# Antibody Fv design against a bacterial cupin domain protein

Target, a bacterial cupin domain protein: MKVIDHAKQPLDTWRDGVMTRMRVSATVGARQLCIFEQYCDPGLGAPVHLHAVEEVLEIIAGTAEITVHDATVTVGADQSVLIPAGARHSFRNVGRDILHVRATLAAPIFEASYADRNEIARRYVPDEA

Starting Fv, with heavy (H:) and light (L:) chains each numbered sequentially: VH: EVQLVQSGAEVKKPGASVKVSCKASGYDFLLRYVYWVRQAPGQGLEWIGEIIPLNDKKNFNEKFKSRATLTVDTSTSTAYLELSSLRSEDTAVYYCARLTGEAYWGQGTLVTVSS VL: DIQMTQSPSSLSASVGDRVTITCKASQNNERFFAWFQQKPGKAPKGLIRSATTLESGVPSRFSGSGSGTDFTLTISSLQPEDFATYYCQQGTYTSVTFGQGTKVEIK

All structures and binding outcomes reported here were computed, not measured.

## Step 1: H:Leu31Tyr

In CDR-H1, H:Leu31 packed against target Tyr39 and Ile98 and shared a backbone hydrogen bond with Ile98. The H:Leu31Tyr variant's predicted affinity sank far below that of the running best, the starting design. No reliable pose emerged; the aromatic ring may have been too bulky for this hydrophobic site.

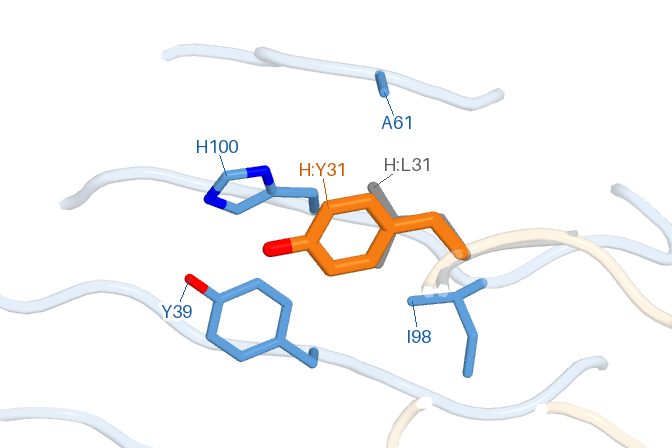
H:Leu31Tyr near target Tyr39, Ala61, Ile98 and His100, with the old side chain gray, the new one orange and target residues blue. Dashes in these pictures mark polar contacts in a single prediction; the text counts only contacts that most of the models share.

## Step 2: H:Leu31Ile/H:Tyr35Pro/L:Thr92Gly

H:Leu31 lay against target Tyr39 and Ile98, while H:Tyr35 in CDR-H1 packed against target Arg96 and L:Thr92 in CDR-L3 made a backbone hydrogen bond to it. The variant was predicted to be a weaker binder than the running best. Its pose was uncertain. Proline and glycine both alter backbone preferences, but no single change could be blamed.

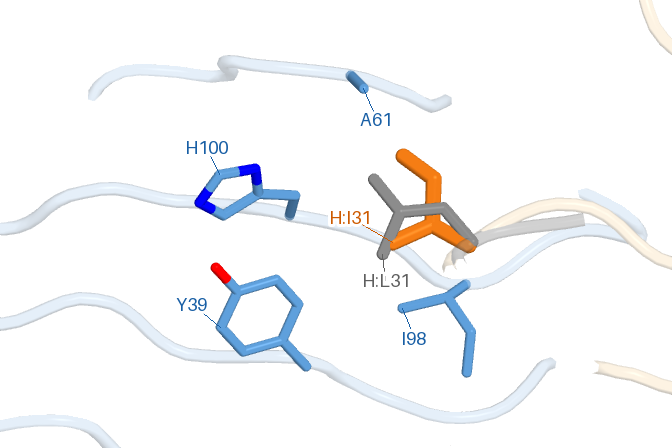
H:Leu31Ile with target Tyr39, Ala61, Ile98 and His100.

## Step 3: L:Arg31Val

L:Arg31 in CDR-L1 rested on target Val94, close to the like charge of target Arg92. Of the running best and the L:Arg31Val variant, the better predicted binder was the running best, by a wide margin. The variant could not be placed with confidence. The arginine's long reach may have been worth more than any relief from repulsion.

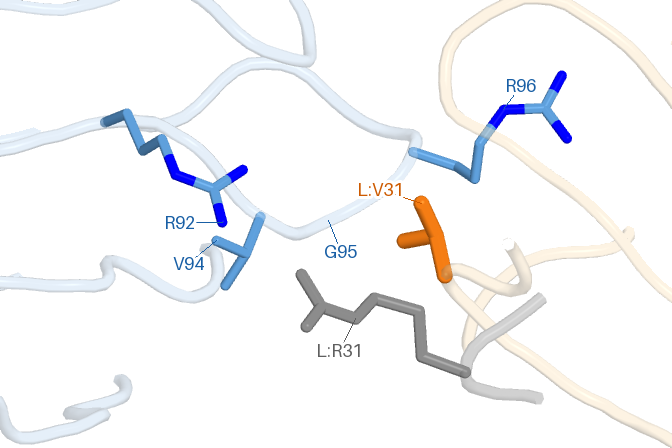
L:Arg31Val with target Arg92, Val94, Gly95 and Arg96.

## Step 4: L:Tyr93Leu

L:Tyr93 in CDR-L3 covered target Pro42, Gly43 and Val94, hydrogen-bonded to Arg92 and made a backbone hydrogen bond to Arg96. With L:Tyr93Leu, binding was expected to decrease sharply relative to the running best. No dependable pose was found. Leucine lacks both the flat ring and the hydroxyl, which probably suited this partly polar surface.

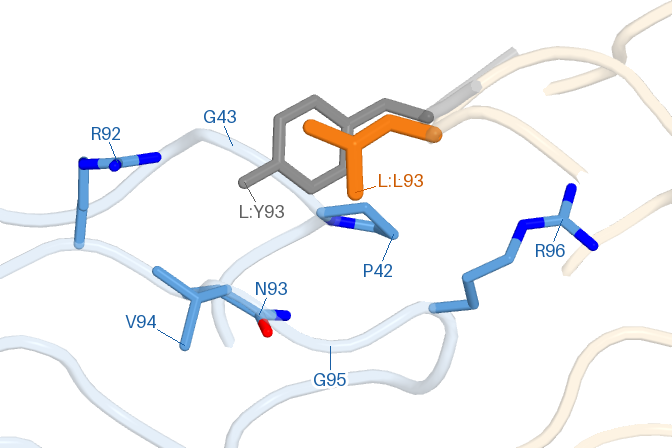
L:Tyr93Leu with target Pro42, Gly43 and Arg92 through Arg96.

## Step 5: H:Leu31Val

This change shortened H:Leu31, the side chain contacting target Tyr39 and Ile98. As a result, predicted affinity decreased. The pose was again unresolved. Together with the tyrosine and isoleucine variants, this suggested that the site required leucine's particular length and branching, beyond hydrophobicity alone.

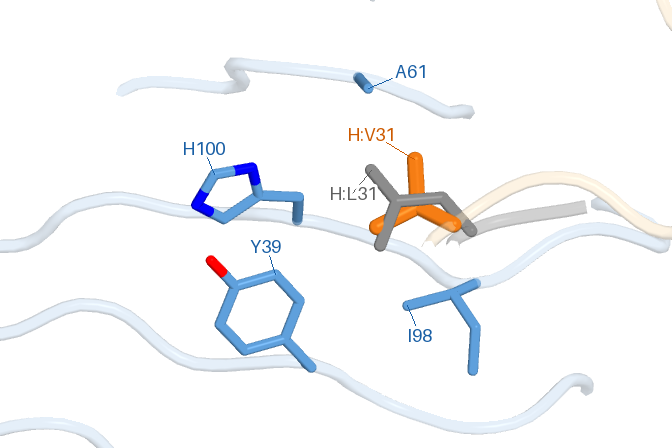
H:Leu31Val with target Tyr39, Ala61, Ile98 and His100.

## Step 6: H:Tyr33Ala

H:Tyr33 in CDR-H1 packed against target Pro42 and Arg96. Benchmarked against the running best, the H:Tyr33Ala variant ranked far higher for predicted binding and was carried forward. H:Ala33 made a backbone hydrogen bond to target Asp97, and H:Ile52 gained contact with Pro42. Removing the ring probably let the target's loops settle closer to the heavy chain.

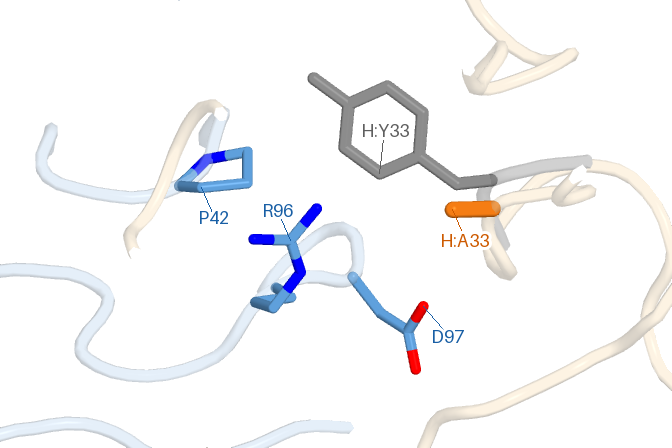
H:Tyr33Ala with target Pro42, Arg96 and Asp97.

## Step 7: H:Arg32Gly/H:Ala33Leu/H:Leu54Val

In CDR-H1, H:Arg32 formed a salt bridge with target Asp97, to which H:Ala33 was also hydrogen-bonded. H:Leu54 in CDR-H2 touched target Met19, Tyr39 and Ile98. The variant's computed affinity fell well below the running best, and no credible pose was obtained. Loss of the salt bridge, renewed bulk at H:33 and reduced reach at H:54 could each have contributed.

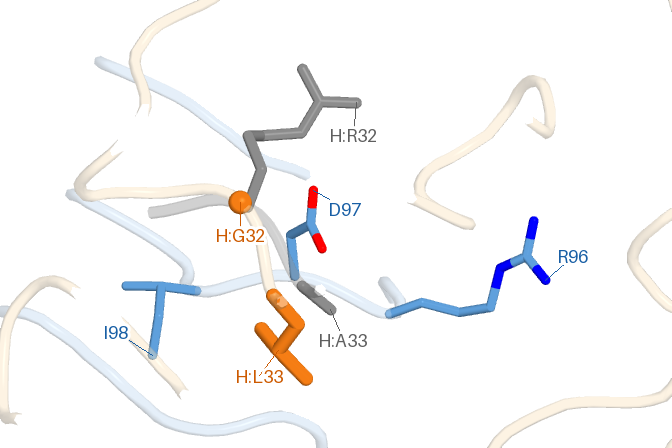
H:Ala33Leu and H:Arg32Gly with target Arg96, Asp97 and Ile98.

## Step 8: H:Leu54Phe

H:Leu54 sat on the hydrophobic patch formed by target Met19, Tyr39 and Ile98. The H:Leu54Phe variant was modelled as a stronger binder and became the running best. The phenylalanine retained Tyr39 and Ile98 and reached target Leu11 in place of Met19. Its broader ring probably covered this nonpolar surface more fully.

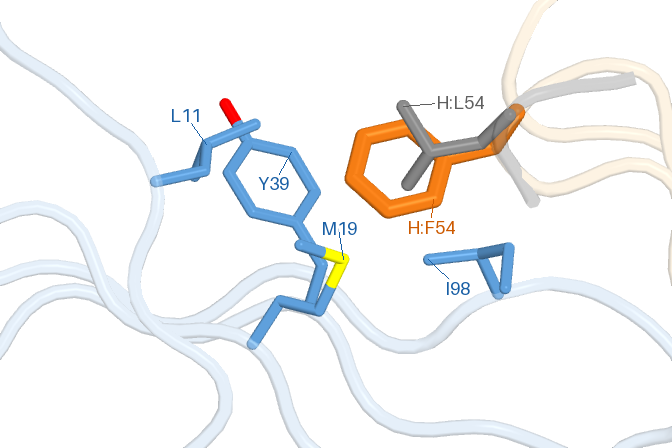
H:Leu54Phe with target Leu11, Met19, Tyr39 and Ile98.

## Step 9: H:Arg32His

H:Arg32 packed against target Asp97 and paired with its charge. Between the running best and the H:Arg32His variant, the prediction favored the running best. Histidine still touched Asp97, but a hydrogen bond replaced the salt bridge. A shorter, largely neutral side chain was probably a poorer partner for the carboxylate.

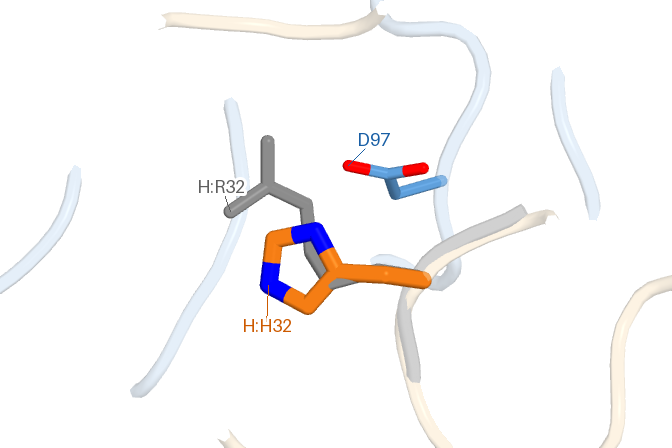
H:Arg32His with target Asp97.

## Step 10: L:Thr92Arg

L:Thr92 engaged target Arg96 through a backbone hydrogen bond. Once L:Thr92Arg was introduced, binding was expected to drop far below the running best. The new arginine only grazed Arg96, and H:Thr100 lost its packing against that residue. A long cationic side chain may have disturbed the site that held the target's own arginine.

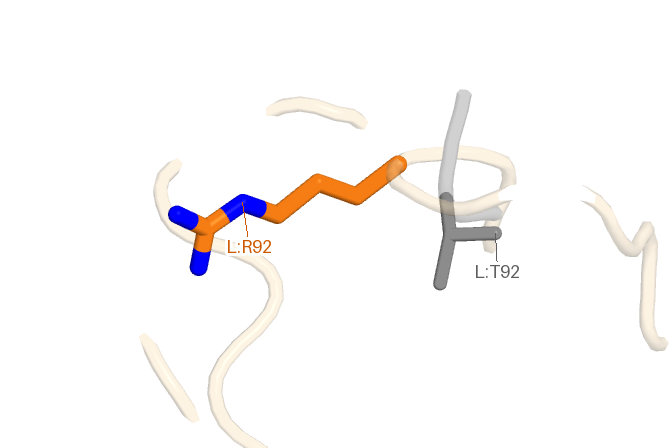
L:Thr92Arg, with the previous binder superimposed on the new pose and no target residue near enough to be drawn.

## Step 11: H:Arg32Phe/H:Thr100Asp/L:Gly91Asp

H:Arg32 was salt-bridged to target Asp97. H:Thr100 in CDR-H3 packed against target Arg96 and Asp97 and hydrogen-bonded to the latter, whereas L:Gly91 in CDR-L3 had no consistent contact. The three changes together lowered predicted affinity greatly.

L:Asp91 gained a salt bridge with Arg96, H:Asp100 bonded to the Arg96 backbone, and H:Phe54 reached target Met19. However, H:Phe32 could only pack against Asp97, and H:Asp100 placed a like charge beside it. L:Thr92 and L:Ser95 also lost backbone hydrogen bonds to Arg96, and L:Tyr93 left target Val94. These costs apparently outweighed the gains, although their shares could not be separated.

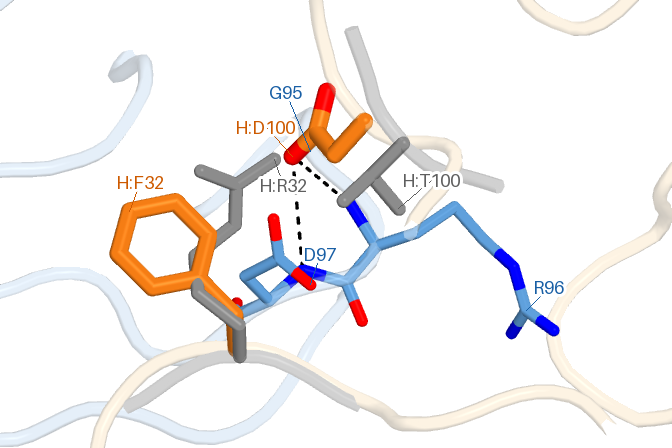
H:Thr100Asp and H:Arg32Phe with target Gly95, Arg96 and Asp97.

## Step 12: H:Arg32Lys/H:Glu50Val/L:Tyr93Leu

H:Arg32 and the CDR-H2 residue H:Glu50 formed salt bridges with target Asp97 and Arg96, respectively. L:Tyr93 covered target Pro42, Gly43, Val94 and Gly95 and hydrogen-bonded to Arg92. Against the running best, the variant ranked much lower for predicted binding and yielded no trustworthy pose. L:Tyr93Leu had already been unfavorable alone, and removing the acid at H:50 may have added to the loss. The effect of the lysine remained unknown.

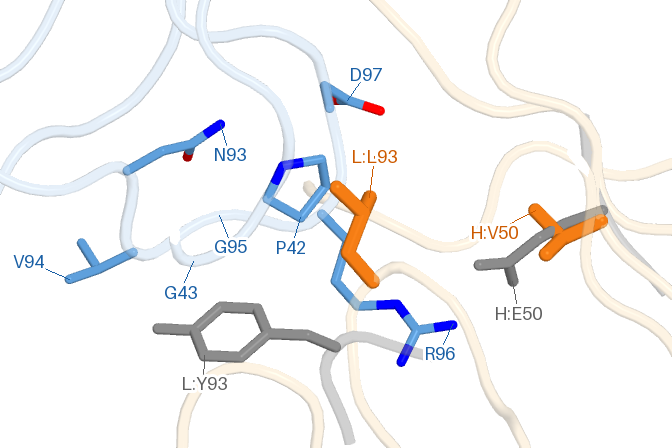
L:Tyr93Leu and H:Glu50Val, superimposed on the earlier design's pose, with target Pro42, Gly43 and Asn93 through Asp97.

## Step 13: H:Tyr35Lys

In the running best, H:Tyr35 both packed against and hydrogen-bonded to target Arg96. The H:Tyr35Lys variant's predicted affinity dropped below that of the running best. The lysine lost both interactions and brought a positive charge close to Arg96, so repulsion was a likely cause.

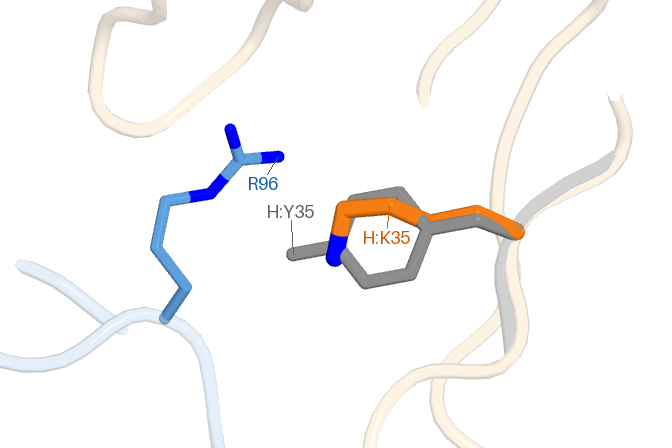
H:Tyr35Lys with target Arg96.

## Step 14: H:Tyr35Val/H:Glu50Asp/L:Phe32Leu

All three original residues met target Arg96: H:Tyr35 by packing and a hydrogen bond, H:Glu50 by a salt bridge, and L:Phe32 in CDR-L1 by packing that extended to target Gly95. The variant was predicted to bind more strongly than the running best and replaced it.

H:Asp50 preserved the salt bridge, H:Val35 made only marginal contact with Arg96, and L:Leu32 packed against Arg96 alone. H:Ile52 gained contact with target Asp97 and L:Arg31 a hydrogen bond to target Thr74, while L:Ser95 lost its backbone hydrogen bond to Arg96. Smaller side chains may have let the target loop seat better, but this step isolated none of the changes.

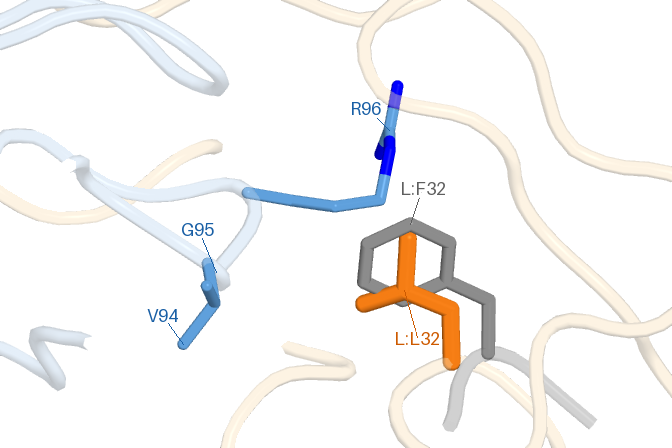
L:Phe32Leu with target Val94, Gly95 and Arg96.

## Step 15: H:Asp50Glu

This change restored the longer acid at H:50, where aspartate was salt-bridged to target Arg96. Neither the variant nor the running best was the clearly better predicted binder, so aspartate was retained. Glutamate kept the salt bridge, although H:Ile52 lost contact with target Asp97. Charge appeared to matter more than length here, suggesting that the previous gain came from H:Tyr35Val, L:Phe32Leu or both.

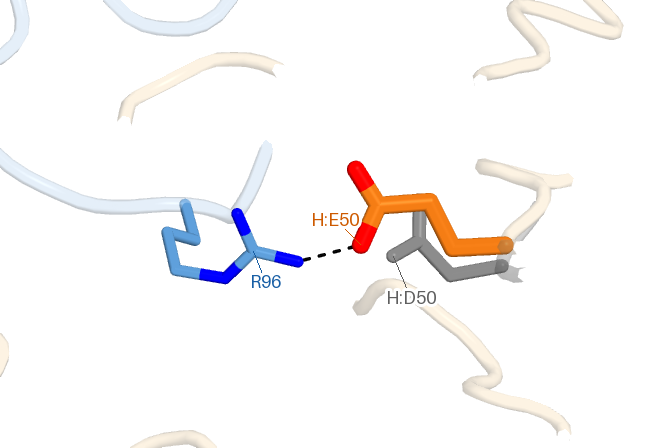
H:Asp50Glu with target Arg96.

## Final design

The best design overall, from step 14, carried H:Tyr33Ala/H:Tyr35Val/H:Glu50Asp/H:Leu54Phe/L:Phe32Leu. It was predicted to bind far better than the starting Fv, with a confidently modelled interface.

Final sequence: VH: EVQLVQSGAEVKKPGASVKVSCKASGYDFLLRAVVWVRQAPGQGLEWIGDIIPFNDKKNFNEKFKSRATLTVDTSTSTAYLELSSLRSEDTAVYYCARLTGEAYWGQGTLVTVSS VL: DIQMTQSPSSLSASVGDRVTITCKASQNNERLFAWFQQKPGKAPKGLIRSATTLESGVPSRFSGSGSGTDFTLTISSLQPEDFATYYCQQGTYTSVTFGQGTKVEIK

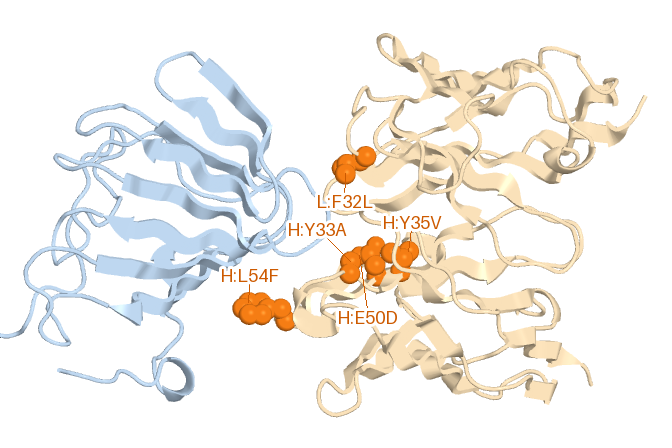
The final complex, with the target pale blue, the binder pale orange and side chains that differ from the start shown as orange spheres.

## What the predictions favor

The interface centered on the target loop from Val94 to Ile98. The predictions favored complementary charges for this loop: either acid at H:50 for Arg96, and arginine at H:32 for Asp97, supported by H:Thr100. They also favored room around it, with alanine at H:33 and, at least in combination, valine at H:35 and leucine at L:32.

The hydrophobic patch at target Tyr39 and Ile98 was best served by leucine at H:31 and phenylalanine at H:54, with H:Ile52 alongside. On the light chain, the preferred designs kept L:Tyr93 over target Pro42, Gly43 and Val94, L:Arg31 reaching Val94 and Thr74, and L:Thr92 bonded to Arg96.

The predictions argued against positive charge near target Arg96, at H:35 or L:92, and against bulk at H:33. Replacing H:Leu31, H:Arg32, L:Arg31 or L:Tyr93 lowered predicted binding in every variant tried. An acid at H:100, next to target Asp97, was also suspect, though it was tested only alongside other changes.